The surface that the binder covered on the MlaB component of a Streptomyces ABC-type transporter had two parts: a set of loops presenting a phenylalanine and a glutamate, and a helical patch bearing a serine, an arginine and several aliphatic side chains. All structures described here were computed, and every effect on binding came from calculation rather than measurement.

Target sequence: MSPEPARPRPAAAAPVPAGPRLDVYPLTGRRGFRAAGEVSLPTRVIWERALERAVREGEDVYYLELSALTFVDVAGAGVLADAARSLGEGRRLVLHRPPGSLPRVLDLLWPGLAGIEVSAS

Starting sequence of the 65-residue minibinder: SNYGVSEEDLEIIREILEEGGLDPEKWAEKLVRKNPEAAKEVVRKYLRGELSMKQAFNEFIDALA

A model of the two together, with the target as the first chain:
């Protein structure tokens, strides 16, 4: 008499590490968002939508907290540059603790771009 | 001109620059002209597994600044 082996219950699927992710959270107490992860082709729509919202919101200062970004590709920097150009006079985006490559890419490819302030603190 | 950077290293540089979204031909030439020793060092770190491809791209941007 051979016992039939028990069929294992499907475990809740262990999360397979996905490819690049970007999470965007509204800031508390100021107009802005925090972004965590990577800005690249798979996450570009998320980044575009966040920057479209930043342009629409009509504030003179809008904060981007970026200390948890690990990578921004050139197209992602371009989305940010386009958002900055879409701001009216007297408005700016403040990049809080961006990855160092981001301000450098902006300086290299969009020299003299107005509407962006970089803050290390 | 390759400014003392081997063709093998140039191909790796091009792949990394393309990963970040820069034109690989144009920006590899600019990088190795401006800072060939930094470019070679980043390639060595990448090949040793000390840097991911995206981290190597960030290092190349620093070397271009």
């Amino acid at each position: 008499m051979s016992p039939e082996p028990a069929r294992p219950r499907p475990a809740a699927a262990a999360p397979v590490p996905a490819g690049p992710r970007l999470d965007v959270y509204p800031l508390t107490g100021r107009r802005g968002f925090r972004a965590a992860g990577e800005v690249s082709l798979p996450t570009r729509v998320i980044w575009e939508r966040a920057l479209e919202r930043a342009v629409r919101e009509g504030e003179d200062v809008y904060y981007l907290e970026l200390s948890a970004l690990t990578f921004v590709d050139v197209a992602g920097a371009g989305v940010l540059a386009d958002a900055a150009r879409s701001l009216g006079e007297g408005r700016r985006l403040v990049l809080h603790r961006p990855p160092g490559s981001l301000p450098r890419v902006l300086d290299l490819l969009w020299p003299g771009l107005a509407g962006i302030e970089v803050s290390a603190s | 001109s390759n400014y003392g950077v081997s063709e093998e290293d140039l191909e790796i540089i091009r792949e990394i620059l393309e990963e970040g979204g820069l034109d690989p031909e144009k920006w590899a030439e600019k990088l190795v002209r401006k800072n060939p020793e930094a470019a070679k060092e980043v390639v060595r770190k990448y090949l040793r597994g000390e840097l991911s491809m995206k981290q190597a791209f960030n290092e190349f941007i620093d070397a271009l600044a």

The binder laid its fourth helix across this surface, from the target's Glu38 and Phe71 to its Ser101 and Arg104. Binder residues Gly20, Leu22 and Trp27 reached the target's Val74 and Leu109. Each variant was built on, and compared with, the best design so far, called the template.

## Ile61Val and Asp62Glu

The first variant combined Ile61Val and Asp62Glu in the binder's fourth helix. Ile61 had rested against the target's Ser101, Arg104 and Val105, and Asp62 had formed a salt bridge with Arg104. Computed binding went up, and the variant became the template. Val61 kept the same partners, Glu62 traded the salt bridge for contact with the target's Gly100, and binder residues Trp27 and Leu64 both gained contact with Leu108. The smaller valine may have let the binder settle closer, although neither edit was tested alone.

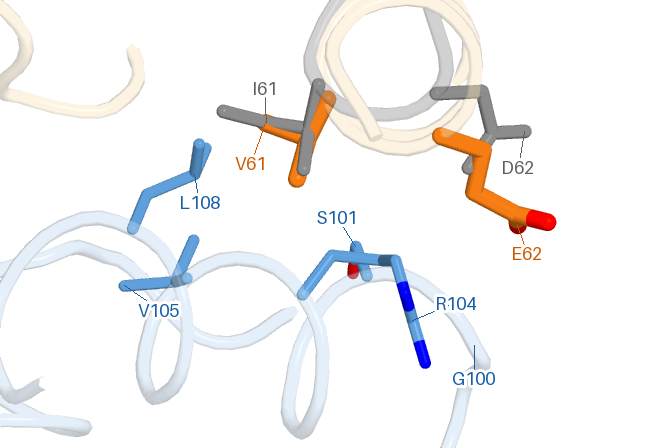
Ile61Val and Asp62Glu beside Gly100, Ser101, Arg104, Val105 and Leu108, with old side chains gray, new ones orange and target residues blue. In every panel, a dashed line is a polar contact in that particular model; the text follows the consensus of the predictions, so the two can differ.

## Asn58Leu

Asn58Leu replaced a fourth-helix residue that, in the template, hydrogen-bonded to the target's Ser101 and to the backbone of Thr70. The calculation strongly disfavored it. Leu58 lay against Phe71, and the binder's Glu62 left Gly100 for a salt bridge with Arg104. Leucine resembles asparagine in size, but its side chain cannot hydrogen-bond, so the lost polar contacts were the likely cost.

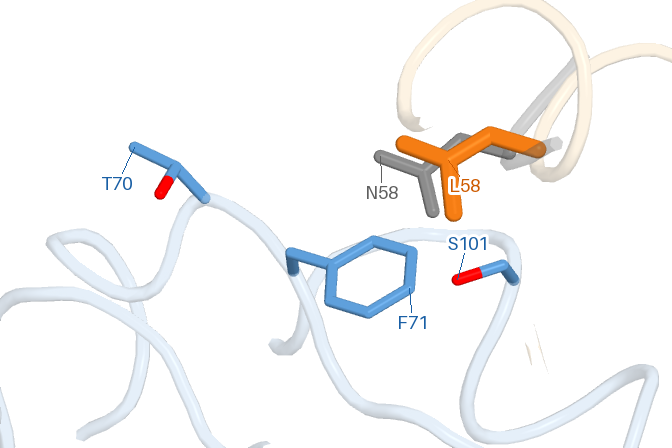
Asn58Leu with the target's Thr70, Phe71 and Ser101.

## Phe57His

Phe57His altered the neighboring binder residue, whose ring sat against the target's Phe71. Predicted binding was reduced, and phenylalanine stayed. His57 still met Phe71, but its smaller, more polar ring probably made a poorer partner for that hydrophobic side chain.

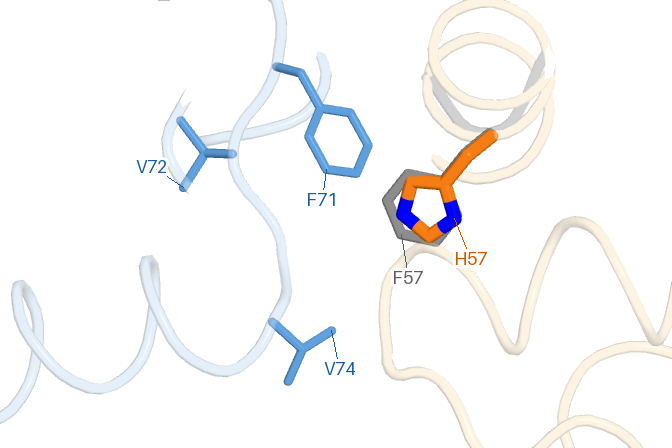
Phe57His near the target's Phe71, Val72 and Val74.

## Glu19Ala, Phe57Leu, Glu62His and Leu64Ile

This variant carried Glu19Ala, Phe57Leu, Glu62His and Leu64Ile. The binder's Glu19, in the first helix, had only grazed the target's Phe71, while Phe57 had leaned on Phe71, Glu62 on Gly100, and Leu64, in the tail, on Leu108. By the model, the variant was much less likely to bind, and it was dropped. It could not be placed reliably on the target. Losing the aromatic ring at 57 may have contributed, but no single edit could be blamed.

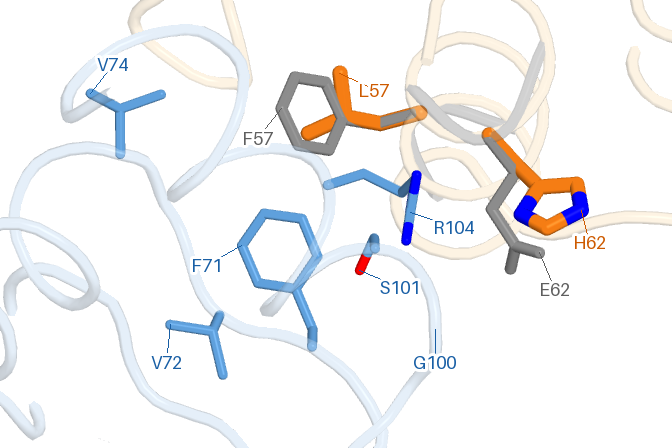
Phe57Leu and Glu62His laid onto the template's pose, near the target's Phe71, Val74, Gly100 and Arg104.

## Ala65Gln

Ala65Gln lengthened the binder's last residue, which had lain against the target's Arg104. The edit was predicted to be neutral and was not kept. Gln65 only brushed Arg104, suggesting that a long, flexible side chain found little to hold at the chain end.

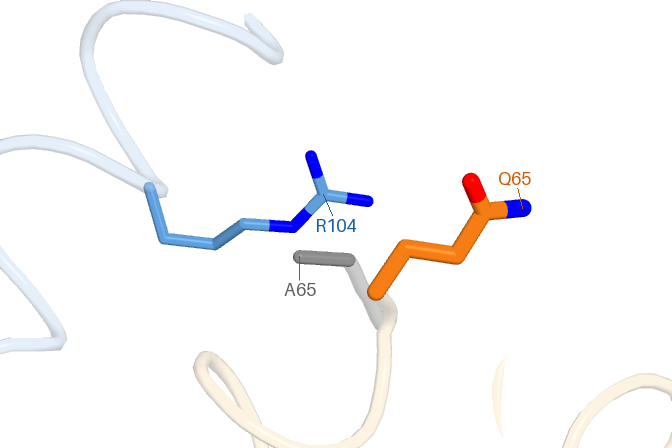
Ala65Gln beside the target's Arg104.

## Gly20Tyr and Asn58Leu

Gly20Tyr, in the binder's first helix, was paired with Asn58Leu. Gly20 had shared a backbone hydrogen bond with the target's Val74, and Asn58 had bonded to Thr70 and Ser101. Computed binding went down sharply, and the template stood. Tyr20 preserved the backbone bond and added contacts with Phe71 and Asp73, while Leu58 again touched Phe71 in place of the polar partners. Because Asn58Leu alone had caused a large predicted loss, the tyrosine's own effect remained unclear.

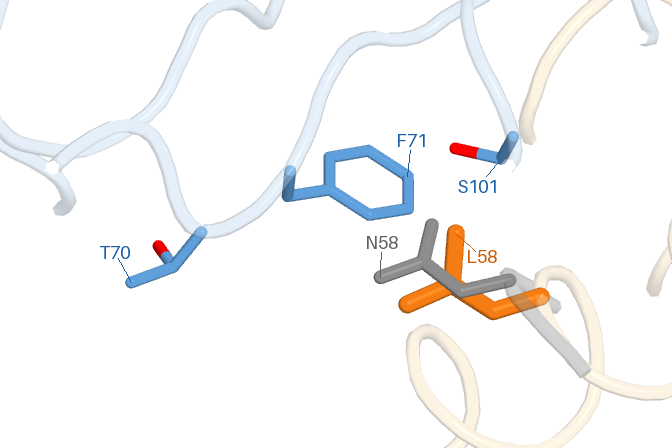
Asn58Leu in this variant, with the target's Thr70, Phe71 and Ser101.

## Glu62Leu

Glu62Leu removed the charge from the binder residue lying over the target's Gly100. The calculation favored the edit, which entered the template. Leu62 touched the same glycine, so the contacts alone did not explain the gain. Leucine may have covered the exposed backbone there more comfortably, as it is easier to shield from water than a carboxylate.

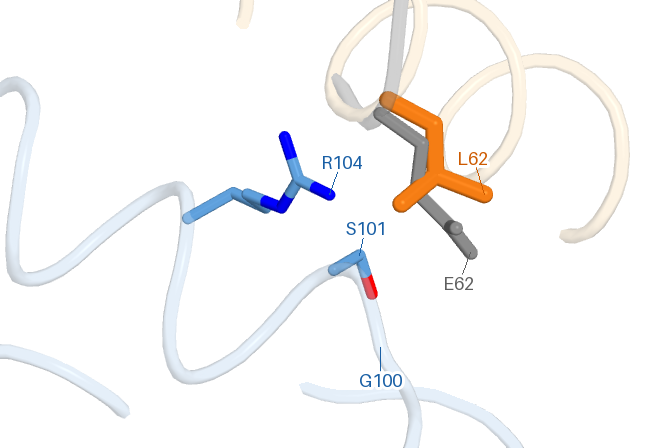
Glu62Leu near the target's Gly100, Ser101 and Arg104.

## Ala65Pro

Ala65Pro returned to the terminal alanine that rested on the target's Arg104. Predicted binding was improved, and the proline was carried forward. The backbones of both Pro65 and Leu64 now hydrogen-bonded to Arg104. Proline restricts backbone rotation and plausibly held the tail with its oxygens facing the arginine, something the flexible glutamine had not done.

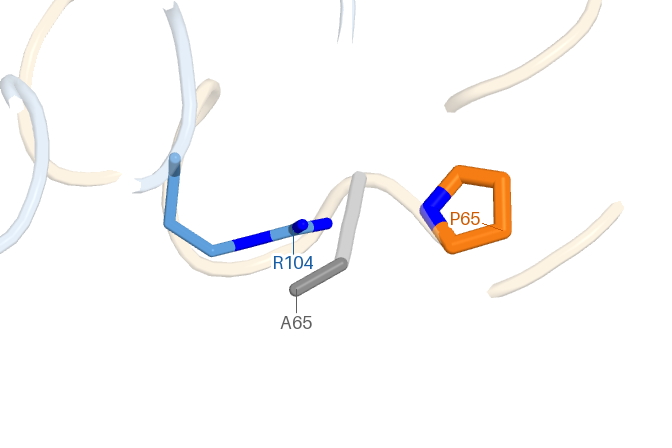
Ala65Pro beside the target's Arg104.

## Ile12Thr, Asp23Glu, Lys54Arg and Asn58Glu

Ile12Thr, Asp23Glu, Lys54Arg and Asn58Glu were introduced together. The binder's Ile12 and Asp23 had made no lasting contact with the target. Lys54, in the fourth helix, had formed a salt bridge with Glu38 and touched Phe71, and Asn58 had bonded to Thr70 and Ser101. The set was predicted to be deleterious and was discarded. Arg54 retained the salt bridge and the Phe71 contact, whereas Glu58 touched Ser101 without either hydrogen bond. Glutamate is longer than asparagine and lacks its amide donor, making it the likeliest cause, though it was not isolated.

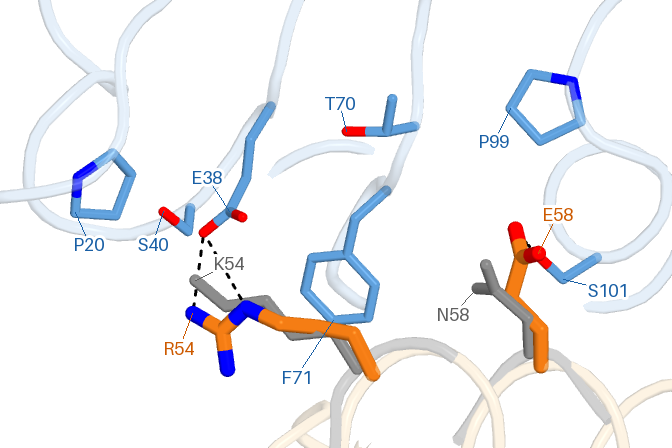
Lys54Arg and Asn58Glu among the target's Glu38, Thr70, Phe71 and Ser101.

## Asn58Tyr

Asn58Tyr put an aromatic ring in place of the binder amide that linked the target's Thr70 and Ser101. Predicted binding was greatly reduced, so asparagine remained. The model found no dependable arrangement for the complex. Tyrosine was probably too bulky for the site, with its hydroxyl too far out to reproduce the amide's bonds.

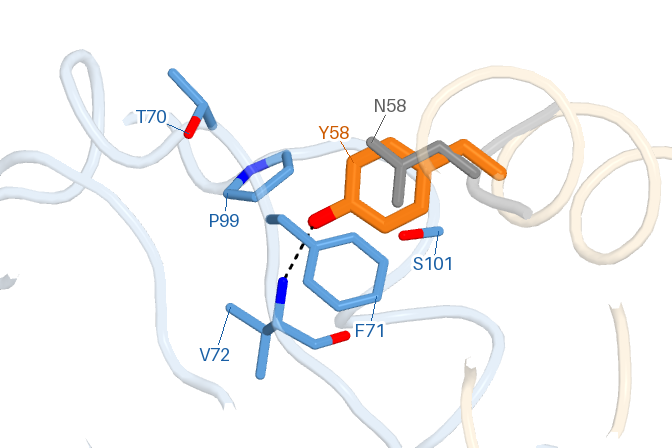
Asn58Tyr near the target's Thr70, Phe71, Val72, Pro99 and Ser101.

## Leu62Ile

Leu62Ile exchanged the binder leucine over the target's Gly100 for its isomer. Computed binding was essentially unchanged, and the template kept leucine. Ile62 made the same contact, suggesting that this spot was indifferent to where the side chain branched.

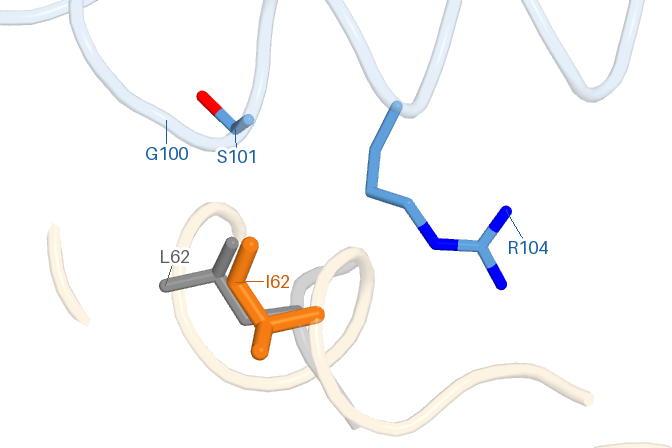
Leu62Ile near the target's Gly100, Ser101 and Arg104.

## Glu19Ser, Met53Lys, Phe57Tyr and Leu62Glu

The next variant brought together Glu19Ser, Met53Lys, Phe57Tyr and Leu62Glu. In the template, binder residues Glu19 and Met53 had no persistent target partner, Phe57 lay on Phe71, and Leu62 on Gly100. By the model, the variant was more likely to bind, and all four edits were adopted. Ser19 and Lys53 likewise stayed clear of the target, Tyr57 met Phe71, and Glu62 met Gly100, so the contacts did not reveal the source of the gain. Tyrosine, unlike histidine, preserved the six-membered ring. The return to glutamate undid an edit favored earlier, so the other changes may have outweighed a cost at 62.

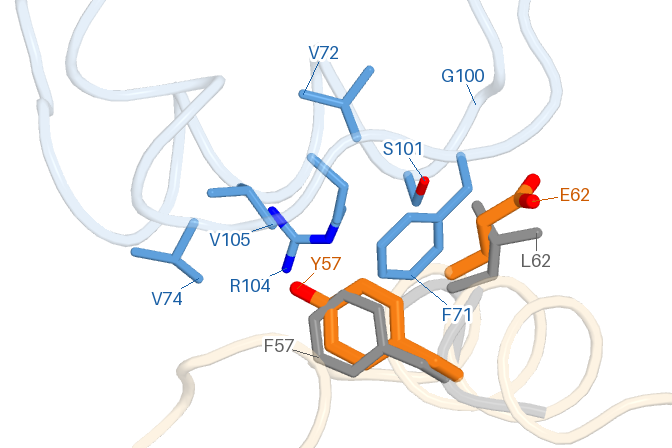
Phe57Tyr and Leu62Glu near the target's Phe71, Val74, Gly100 and Arg104.

## Trp27Tyr

Trp27Tyr shrank an aromatic residue in the binder's second helix that had covered the target's Leu108 and Leu109. Predicted binding was about the same, and tryptophan was retained. Tyr27 reached only Leu109, which suggested that the contact from this position to Leu108 was dispensable.

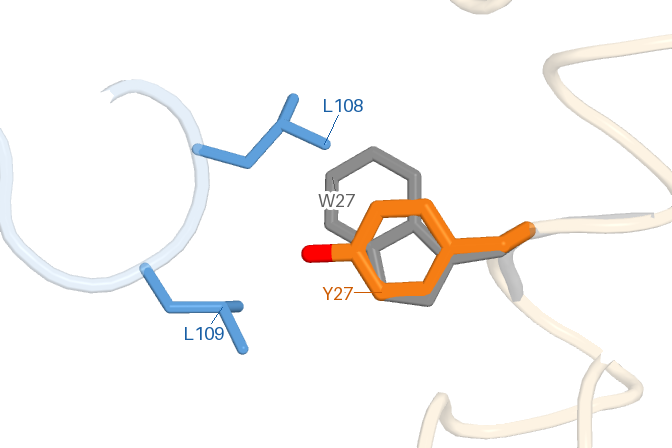
Trp27Tyr with the target's Leu108 and Leu109.

## Leu22Phe

Leu22Phe enlarged a binder loop residue nestled against the target's Val74 and Leu109. The calculation showed no clear preference, leaving the template as it was. Phe22 additionally reached Val105 and the binder's Glu62 picked up Ser101, but Val61 lost touch with Arg104 and Val105. The gains and losses may have canceled.

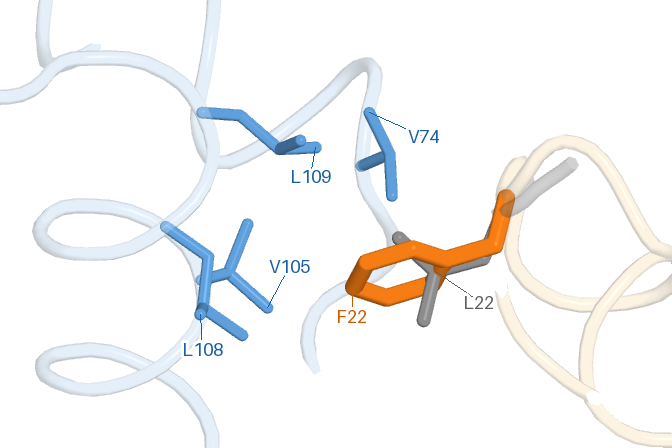
Leu22Phe among the target's Val74, Val105, Leu108 and Leu109.

## Val61Tyr and Pro65Ile

Val61Tyr was combined with Pro65Ile. The binder's Val61 had fitted against the target's Ser101, Arg104 and Val105, and Pro65 had bonded to Arg104 through its backbone. The pair was predicted to be strongly deleterious and was set aside. No trustworthy model of the complex emerged. Tyrosine may have crowded a site that accepted valine and isoleucine, and removing proline may have loosened the tail, but the effects could not be separated.

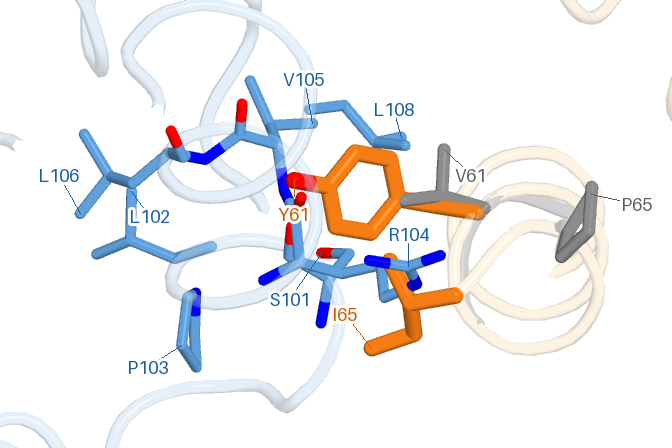
Val61Tyr and Pro65Ile laid onto the template's pose, near the target's Ser101, Arg104, Val105 and Leu108.

## Lys54His

Lys54His replaced the binder lysine that paired with the target's Glu38 and touched Phe71. The predicted effect was neutral, and lysine stayed. His54 hydrogen-bonded to Glu38 and still met Phe71, while the binder's Trp27 lost contact with Leu109. A hydrogen bond could apparently stand in for the salt bridge.

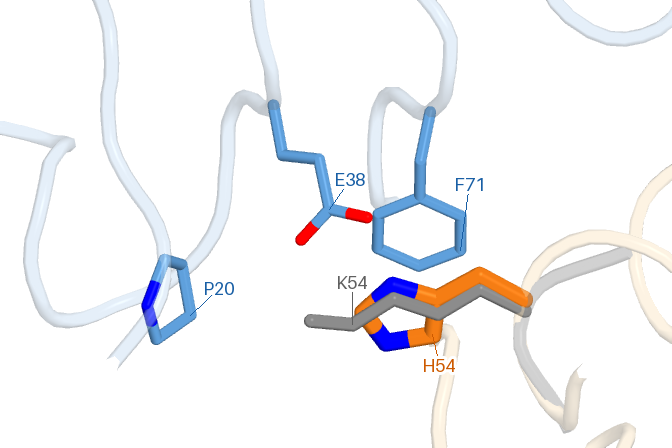
Lys54His with the target's Pro20, Glu38 and Phe71.

## The resulting design

The best design overall was the template established by Glu19Ser, Met53Lys, Phe57Tyr and Leu62Glu. It differed from the start by Glu19Ser, Met53Lys, Phe57Tyr, Ile61Val, Asp62Glu and Ala65Pro. Its predicted binding was greatly improved, and its interface was modelled with confidence.

Final sequence: SNYGVSEEDLEIIREILESGGLDPEKWAEKLVRKNPEAAKEVVRKYLRGELSKKQAYNEFVEALP

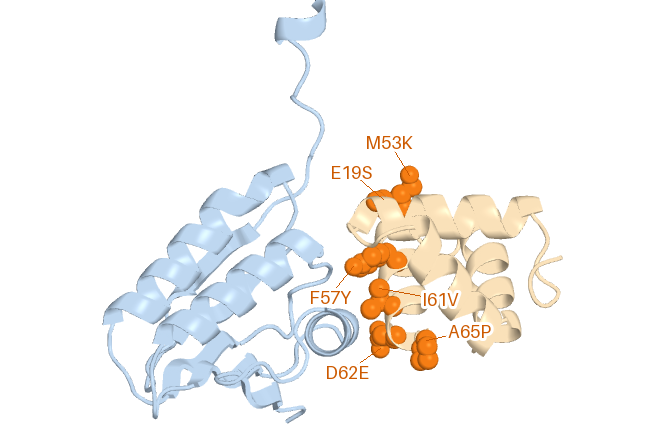
The final complex, with the target pale blue, the binder pale orange and side chains that differ from the start as orange spheres.

The predictions favored an interface centered on the binder's fourth helix: asparagine at 58 to bond with the target's Thr70 and Ser101, phenylalanine or tyrosine at 57 against Phe71, and a compact aliphatic residue at 61 against Val105. They also favored proline at 65, with the tail's backbone engaging Arg104. At 54, lysine or histidine served as a partner for Glu38. Position 62 accepted leucine, isoleucine or glutamate and needed no salt bridge to Arg104.

Alongside this helix, the favored designs kept the backbone bond from binder position 20 to the target's Val74, and they tolerated leucine or phenylalanine at 22 and tryptophan or tyrosine at 27 over the hydrophobic patch around Leu109. The calculations argued most clearly against replacing Asn58, then against histidine at 57, and, on evidence from a combined variant only, against a bulky ring at 61.